The target was a galactose-binding like protein from Polyporaceae.

Target sequence: MGAIIVVNSSSSPIHVFVSKYSNSNGSDEWFTIAPGKRDSWSRNGWELVAFKNANDTDRAGKYVPVNTEVVFTDFARIAVN

Starting antibody Fv (heavy chain H: and light chain L:, each numbered sequentially): VH: EVQLVQSGAEVKKPGESLKISCKGSGYTFTNYYMHWVRQAPGQRLEWMGSIDTDDGKPAYNQKFKDRFVFSLDTSVSTAYLQISSLKAEDTAVYYCARDDGRFRFYWGQGTTVTVSS VL: DIQMTQSPSSVSASVGDRVTITCSASQGSFSVLNWYQQKPGKAPKLLIYHNDNLESGVPSRFSGSGSGTDFTLTISSLQPEDFATYYCQYIYLSHYTFGGGTKLEIK

Predicted starting complex, target first:
């Protein structure tokens, strides 16, 4: 079990979903991360990390392993570290 | 409302065994890891390990991999901590805690265990 | 293994005071730090999750800061109900470590 960390480096709230294919004991709801904040999900393997804005007009995603930091700057600039 | 209700206090002698229960309600029991945490009198909290409530696979802190067994009965949404060959140093409060999948613990009320000769 | 140094081990303070508690981890690059409040005979209660997020229902006088290995819990204006023991919880590579605790007492 490891962590997937998501950092909101934008000036707007973002909505984040992390799939739970590797961890049936995970939450697969949409969560909001406020500007400048971060959150983390416990997982056991590769997961989809989805992003959407409040009015549901922009979407993006990344497929990442555990122990990864995903930094959202905007929908065209999402770093996987 | 999420609730974790643990079994009552135990007074035991060295060498005996016990089994603590932790019943979860207000959520889907098999969707969230269950953790066990020990707190000896006047001491810090110690993480003992966790159990995957879907497949029953435990993961133990190395310190607690002997004499401590995590188990489940998912039909009654209950996790168990079994301690064998009790020692005086096992005197502590034992907590179960639900991990919400985002490293946030929601705690049971604790079970006080006293081991004395 | 990760060592957590929580400071101070105790603090004596008055209602209205500002209190700062620190936790330092010996290492970490993918880390989660939570803060808990524990009153005597009670289970810990989550205050701050993942460094600086305030848990729902927790008063805004509580705040967290820090990242990496150095973290701070601040209570901006103590209230009578805040006298308790505070613990940090550090999660690194699937291992959970609690700090030694800080007992906050009435002066």
């Amino acid at each position: 079990m490891g962590a997937i960390i998501v950092v909101n480096s934008s000036s707007s709230p973002i909505h984040v979903f992390v799939s739970k294919y590797s961890n049936s004991n995970g939450s697969d709801e949409w969560f909001t991360i406020a500007p400048g904040k971060r959150d983390s999900w416990s997982r056991n393997g590769w997961e989809l990390v989805a992003f959407k804005n409040a009015n549901d007009t922009d979407r993006a995603g990344k497929y990442v392993p555990v122990n990864t930091e995903v930094v959202f700057t905007d929908f065209a600039r999402i770093a996987v570290n | 409302e999420v609730q974790l209700v643990q079994s009552g206090a135990e007074v035991k002698k060295p060498g005996e065994s016990l089994k603590i229960s932790c019943k979860g309600s207000g959520y889907t029991f098999t969707n969230y890891y269950m953790h066990w945490v020990r707190q000896a009198p006047g001491q810090r909290l110690e993480w003992m390990g966790s159990i995957d409530t879907d497949d029953g696979k435990p993961a133990y802190n190395q310190k607690f991999k002997d004499r401590f067994v995590f188990s489940l009965d998912t039909s009654v949404s209950t996790a168990y901590l079994q301690i064998s060959s009790l020692k005086a140093e096992d005197t502590a409060v034992y907590y179960c805690a639900r991990d919400d999948g985002r490293f946030r613990f929601y705690w049971g009320q604790g079970t006080t265990v006293t081991v004395s000769s | 293994d990760i060592q957590m140094t929580q400071s101070p081990s105790s603090v004596s303070a008055s209602v209205g005071d500002r209190v700062t508690i620190t936790c330092s981890a010996s290492q970490g690059s993918f880390s989660v730090l939570n803060w808990y409040q524990q009153k005597p005979g009670k289970a810990p209660k989550l205050l701050i999750y993942h460094n600086d997020n305030l848990e729902s229902g927790v008063p805004s006088r509580f705040s967290g800061s820090g990242s990496g290995t150095d973290f701070t819990l601040t209570i901006s204006s103590l209230q009578p109900e805040d006298f308790a023991t505070y613990y940090c919880q550090y999660i690194y590579l699937s291992h959970y470590t609690f700090g030694g605790g800080t007992k906050l007492e009435i002066k």

All structures and outcomes described here were predicted by computation, and none was checked by experiment.

## Step 1: H:G101E

H:G101E, in CDR-H3, was predicted to be deleterious, so the starting design remained the incumbent. The glycine had hydrogen-bonded to target S42 through its backbone. Glutamate kept the backbone-to-backbone bond, packed against target G26 and S27, and formed a salt bridge with target R43. However, H:N31, H:T53 and H:D54 lost contacts with the target's S24–G26 loop, suggesting that making room for the side chain cost more than it returned.

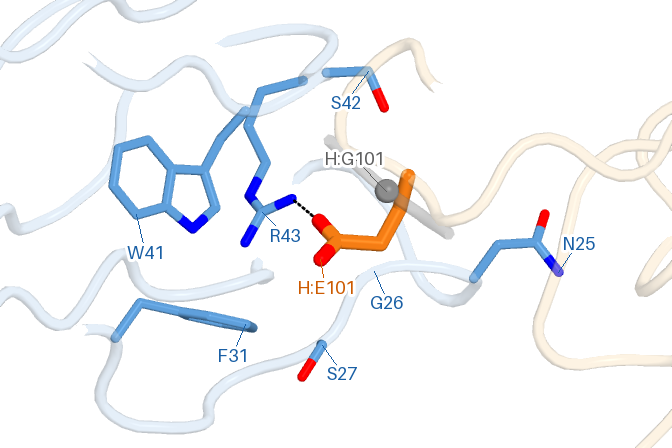
H:G101E near target G26, S27, S42 and R43, with the old side chain gray, the new one orange and target residues blue. The close-ups each come from a single predicted structure, whose polar contacts are dashed; only those that persist from model to model count as bonds in the text.

## Step 2: H:R102F

The neighboring swap H:R102F came out far behind in the prediction. Arginine had lain against target F31 and W41 while forming a salt bridge with target D39. Phenylalanine might suit those aromatic rings but cannot pair with a carboxylate. The variant could not be placed reliably on the target, so the missing charge was only a plausible cause.

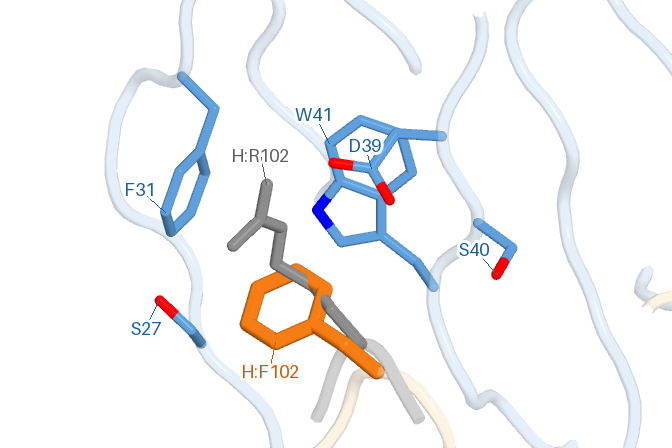
H:R102F with target F31, D39 and W41.

## Step 3: H:Y32H+H:Y33L+H:T53E

With H:Y32H+H:Y33L+H:T53E, the design was predicted to bind worse. H:32 only grazed target N25 with either side chain. Leucine at H:33 still touched target N25 but gave up tyrosine's packing on target M1 and its hydrogen bond to target N44. Glutamate at H:53 lost threonine's hydrogen bonds to target N25.

Although H:D52 gained a bond to that asparagine, H:T30, H:N31 and H:D54 lost their hold on the same loop. No single swap could be blamed.

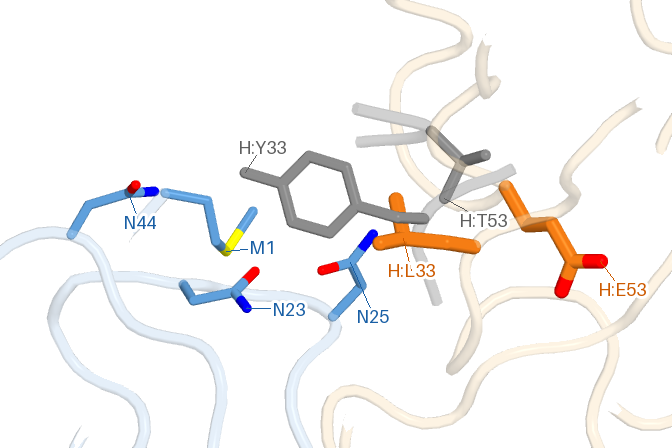
H:Y33L and H:T53E with target M1, N23, N25 and N44.

## Step 4: L:F30L

In CDR-L1, L:F30L was predicted to be neutral and was not kept. Phenylalanine had covered target I5, N67, T68 and E69, whereas leucine reached only I5 and E69 of that patch. The ring's extra coverage apparently added little.

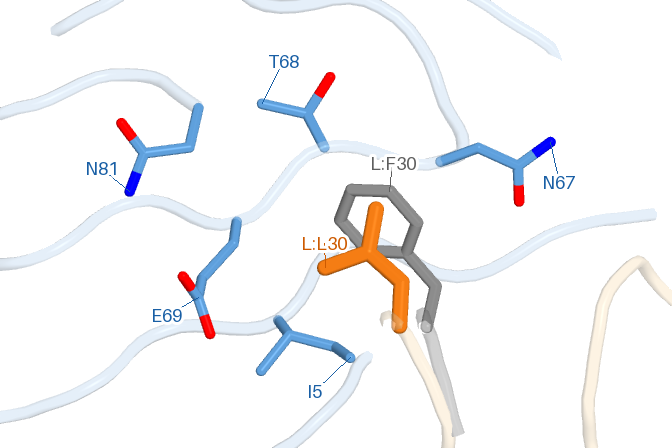
L:F30L beside target I5, N67, T68 and E69.

## Step 5: H:R102Y

H:R102Y was computed to be strongly unfavorable, and no dependable binding geometry emerged. Like phenylalanine, tyrosine replaced a flexible cation with a rigid, neutral ring. Its hydroxyl was apparently no substitute for the salt bridge to target D39.

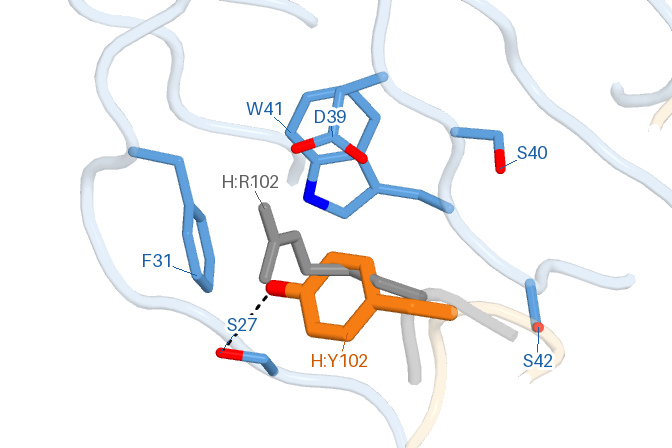
H:R102Y with target F31, D39, W41 and S42.

## Step 6: H:R102Y+L:N53Y+L:S94W

The combination H:R102Y+L:N53Y+L:S94W was predicted to bind far worse. Besides the arginine, it replaced L:N53 and L:S94, which had hydrogen-bonded to the target backbone at R38 and M1 respectively. The modelled complex was too uncertain to show new contacts. Since H:R102Y alone had already been very costly, the effects of the light-chain swaps remained unknown.

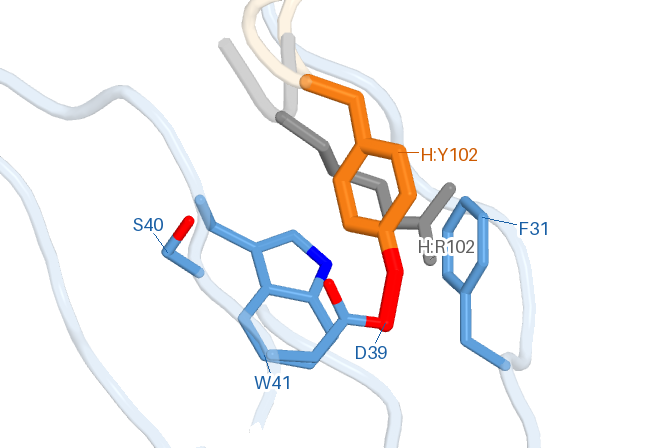
H:R102Y with target F31, D39, S40 and W41.

## Step 7: H:Y33Q

H:Y33Q, in CDR-H1, came out ahead in the prediction and became the incumbent. Glutamine retained the packing on target N25 but lost tyrosine's contacts with target M1 and N44, and H:N31 lost its backbone bond to target G26. These losses did not explain the gain. One possibility was that tyrosine had fitted this site poorly despite its contacts.

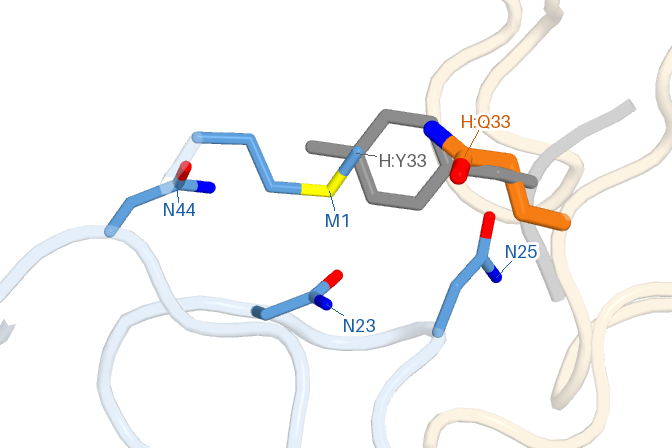
H:Y33Q among target M1, N23, N25 and N44.

## Step 8: H:Q33F+H:F103D+L:N53K

H:Q33F+H:F103D+L:N53K was predicted to be beneficial, and all three swaps were carried forward. Where glutamine had touched target N25, H:F33 lay against target M1, S42, R43 and N44. In CDR-H3, H:D103 gave up phenylalanine's packing on target A3 and W41 but hydrogen-bonded to target S40 and, through its backbone, to target S42. In CDR-L2, L:K53 kept the bond to the backbone of target R38 and added a salt bridge with target D39.

Elsewhere, H:D52, H:D99 and H:G101 gained hydrogen bonds to target N44, S42 and R43 respectively, while H:D54, H:R102 and L:F30 shed some packing. Polar partners plausibly suited the serines and aspartate of this target strand, but the step did not isolate any swap's share.

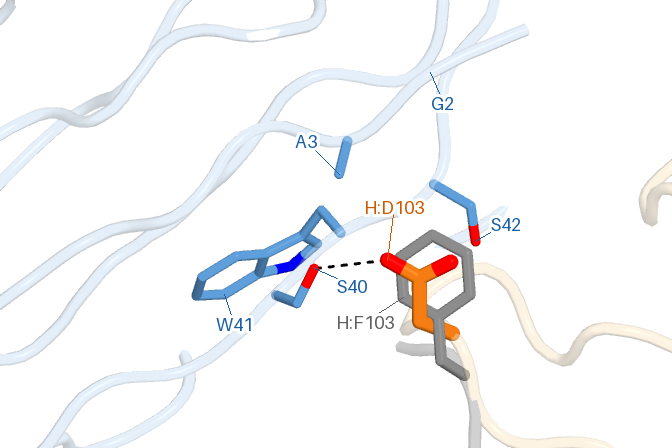
H:F103D with target A3, S40, W41 and S42.

## Step 9: H:F33Y

H:F33Y restored the original tyrosine and was computed to be unfavorable. The ring kept phenylalanine's packing partners, reached target N23 and added a hydrogen bond to the backbone of target N44, so the contacts alone did not account for the result. As in step 7, the design without tyrosine was preferred. Perhaps accommodating the hydroxyl and stripping it of water cost more than its bond repaid.

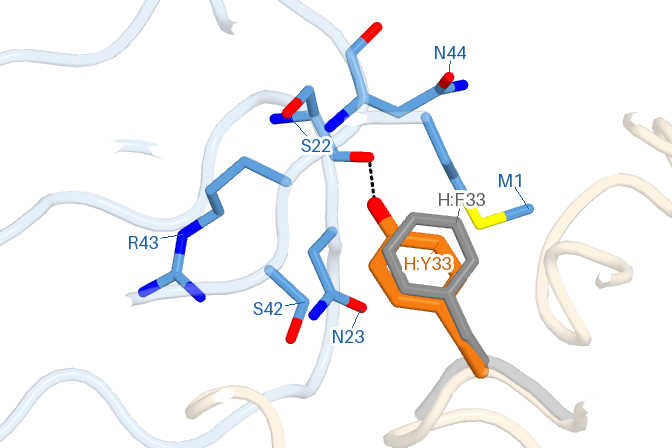
H:F33Y with target M1, N23, S42, R43 and N44.

## Step 10: L:S94H

The CDR-L3 swap L:S94H was predicted to be strongly deleterious. In the incumbent, serine hydrogen-bonded to the backbone of target M1 and to target N67. Histidine replaced those bonds with packing on target M1 and G2. Meanwhile L:Y96 lost contact with target M1, and H:N31 gained contact with target N25. A small polar residue seemed to fit beside the target's N-terminus better than a ring.

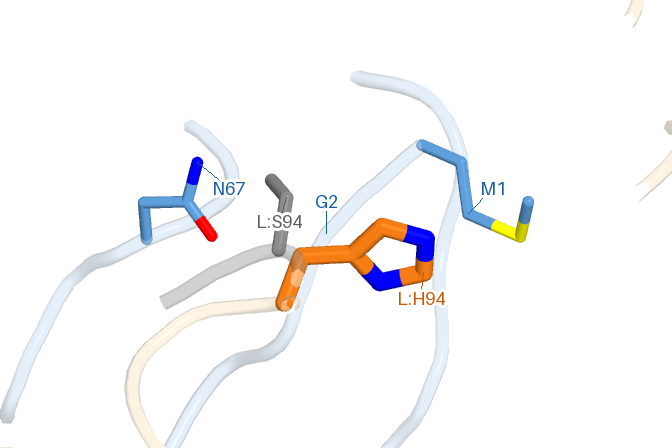
L:S94H beside target M1, G2 and N67.

## Step 11: H:R102T

H:R102T came out behind in the prediction. Threonine still touched target F31, but the salt bridge to target D39 disappeared, as did the backbone bonds from H:102 and H:D103 to target S42. New bonds from H:T30 and H:D54 to target S24 did not compensate. Together with the aromatic swaps, this pointed to a need for arginine's reach and charge.

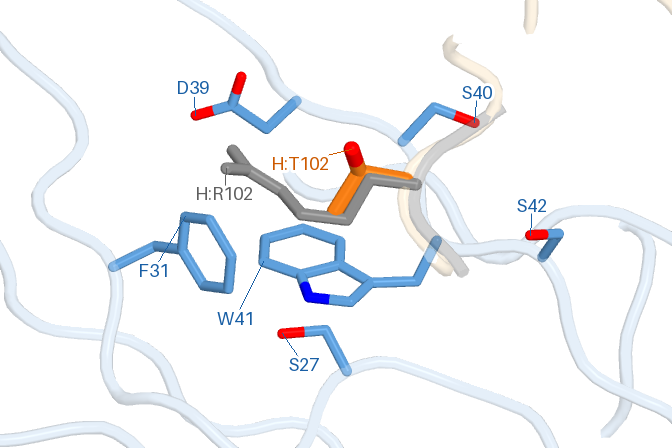
H:R102T with target F31, D39 and S42.

## Step 12: H:G101S

The H:G101S variant was predicted to bind worse. Serine preserved the backbone pairing with target S42 and the bond to target R43, and added contacts with target G26 and S27. It lost glycine's other backbone bond to target S42. A side chain here may have disturbed the close fit of CDR-H3 along the strand.

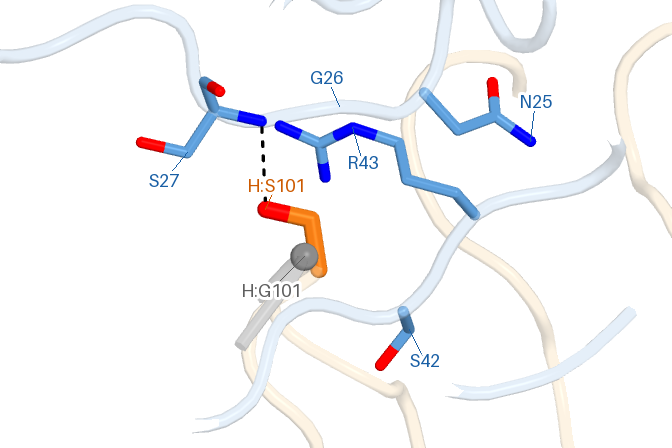
H:G101S with target G26, S27, S42 and R43.

## Step 13: L:L93Y

L:L93Y, in CDR-L3, came out about level in the prediction, and the incumbent stayed. Both residues rested against target N67. The variant added a backbone-to-backbone hydrogen bond with target A3, a kind of contact that needs no tyrosine ring and brought no clear advantage here.

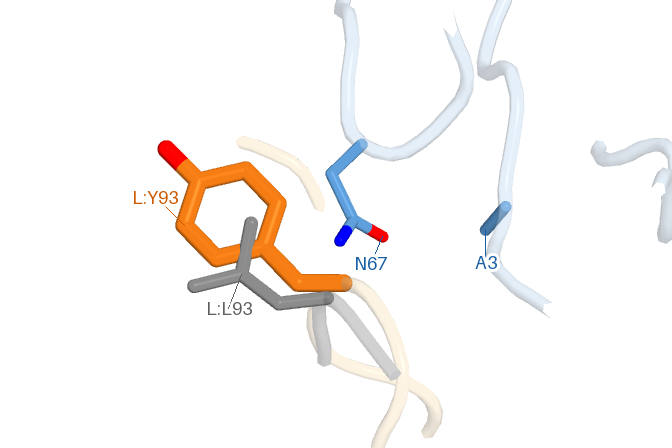
L:L93Y with target A3 and N67.

## Step 14: L:H50Y

In CDR-L2, L:H50Y was computed to be highly unfavorable. Histidine had packed against target D39 and S40, hydrogen-bonding to the former and to the backbone of the latter. The variant yielded no trustworthy placement. Tyrosine may have been too long to reproduce those bonds so close to the strand.

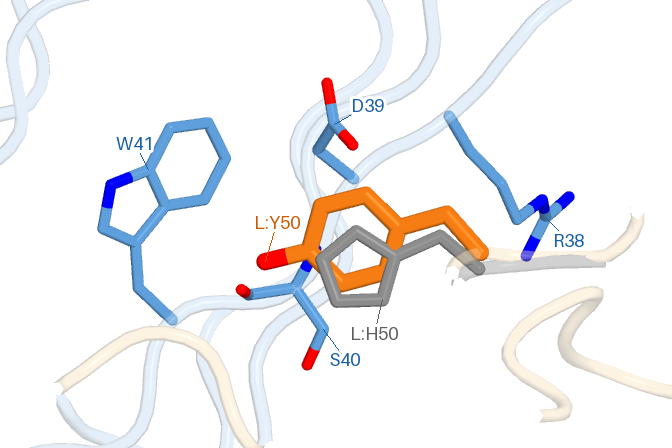
L:H50Y laid onto the incumbent's pose, with target R38, D39, S40 and W41.

## Step 15: L:F30G

L:F30G was predicted to be neutral, leaving the incumbent in place. Removing the ring erased its packing on target T68, E69 and N81, while the backbone hydrogen bond to target E69 survived. This agreed with step 4 in suggesting that the side chain was dispensable.

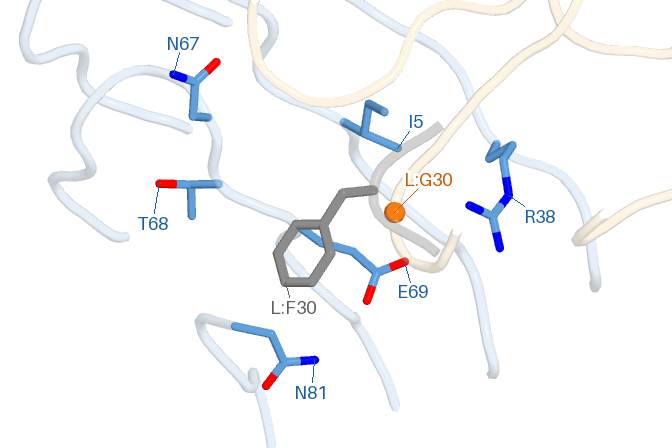
L:F30G near target T68, E69 and N81.

## Step 16: H:G101E

H:G101E, now made on the step 8 design, was computed to be neutral and was not adopted. Glutamate kept the backbone pairing with target S42 and traded glycine's other backbone bonds for salt bridges with target K20 and R43. H:N31 also gained contact with target N25. In step 1 the glutamate had pressed on target G26 and S27 and loop contacts had been lost, so its different placement may have explained the milder outcome.

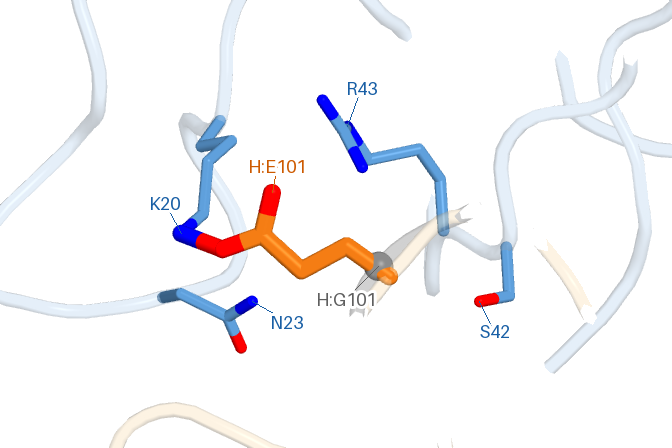
H:G101E with target K20, N23, S42 and R43.

## Step 17: L:I91F

With L:I91F in CDR-L3, the design was predicted to bind about as well as the incumbent, which was retained. Isoleucine had only brushed target A3, whereas phenylalanine lay against target M1, G2 and A3. The contacts did not reveal why this added packing brought no gain.

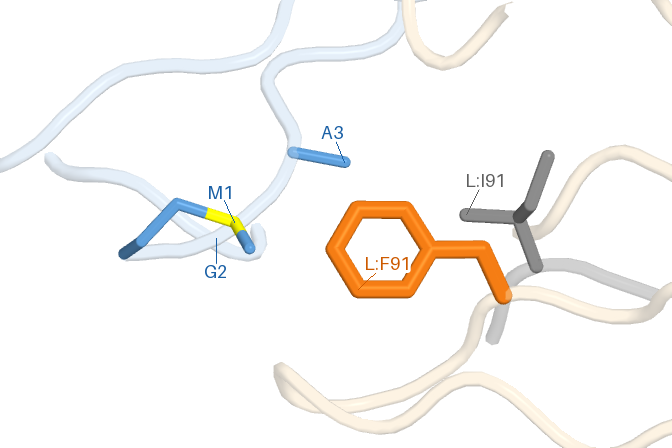
L:I91F beside target M1, G2 and A3.

## Step 18: L:Y96R

L:Y96R, also in CDR-L3, was computed to be favorable and became the incumbent. Arginine kept tyrosine's packing on target M1 and added a hydrogen bond to the backbone of target G2. L:V32 gained contact with target I5, while L:S94 lost its backbone bond to target N67. Arginine probably suited the site because its aliphatic stem could lie against methionine while its tip donated a bond to the backbone.

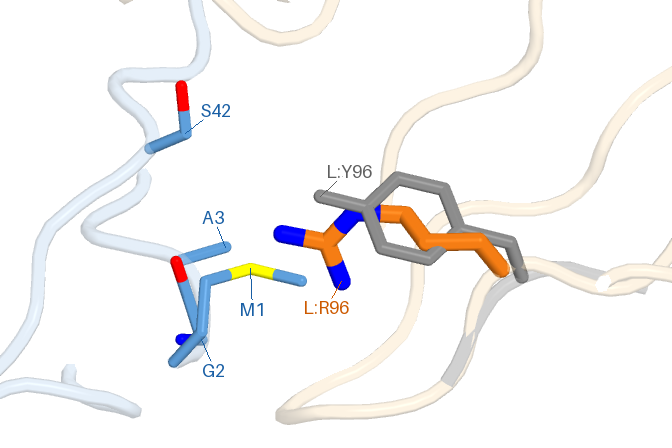
L:Y96R with target M1, G2, A3 and S42.

## The resulting design

The best design was that of step 18, which came out far ahead of the start in the prediction and had a confidently modelled interface. Its net changes were H:Y33F+H:F103D+L:N53K+L:Y96R.

Final sequence: VH: EVQLVQSGAEVKKPGESLKISCKGSGYTFTNYFMHWVRQAPGQRLEWMGSIDTDDGKPAYNQKFKDRFVFSLDTSVSTAYLQISSLKAEDTAVYYCARDDGRDRFYWGQGTTVTVSS VL: DIQMTQSPSSVSASVGDRVTITCSASQGSFSVLNWYQQKPGKAPKLLIYHNDKLESGVPSRFSGSGSGTDFTLTISSLQPEDFATYYCQYIYLSHRTFGGGTKLEIK

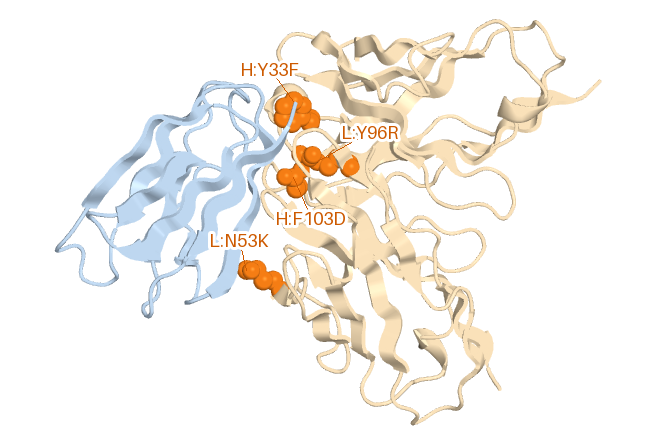
The whole final complex, with the target pale blue, the binder pale orange and the side chains that differ from the start as orange spheres.

## What the target wanted

Along the target's R38–R43 strand, the predictions favored polar and charged partners. Target D39 was engaged by H:R102, L:H50 and L:K53, and every replacement tried for the arginine or the histidine was deleterious. H:G101 and H:D103 supplied hydrogen bonds farther along the strand, and nothing tried at H:101 beat glycine. H:D103 and L:K53 were supported only as part of a combined step.

Around the target's N-terminus, the predictions favored phenylalanine over tyrosine at H:33, a small hydrogen-bonding serine at L:94, and arginine at L:96 to reach the backbone. L:30 tolerated smaller residues, and L:91 and L:93 tolerated aromatic ones, all without clear benefit.

The swaps to avoid, according to the predictions, were above all aromatic residues at H:102, tyrosine at L:50 and histidine at L:94. Added contact alone was a poor guide, and it was safer to preserve the salt bridge from H:R102 and the hydrogen bonds along the strand and at the N-terminus.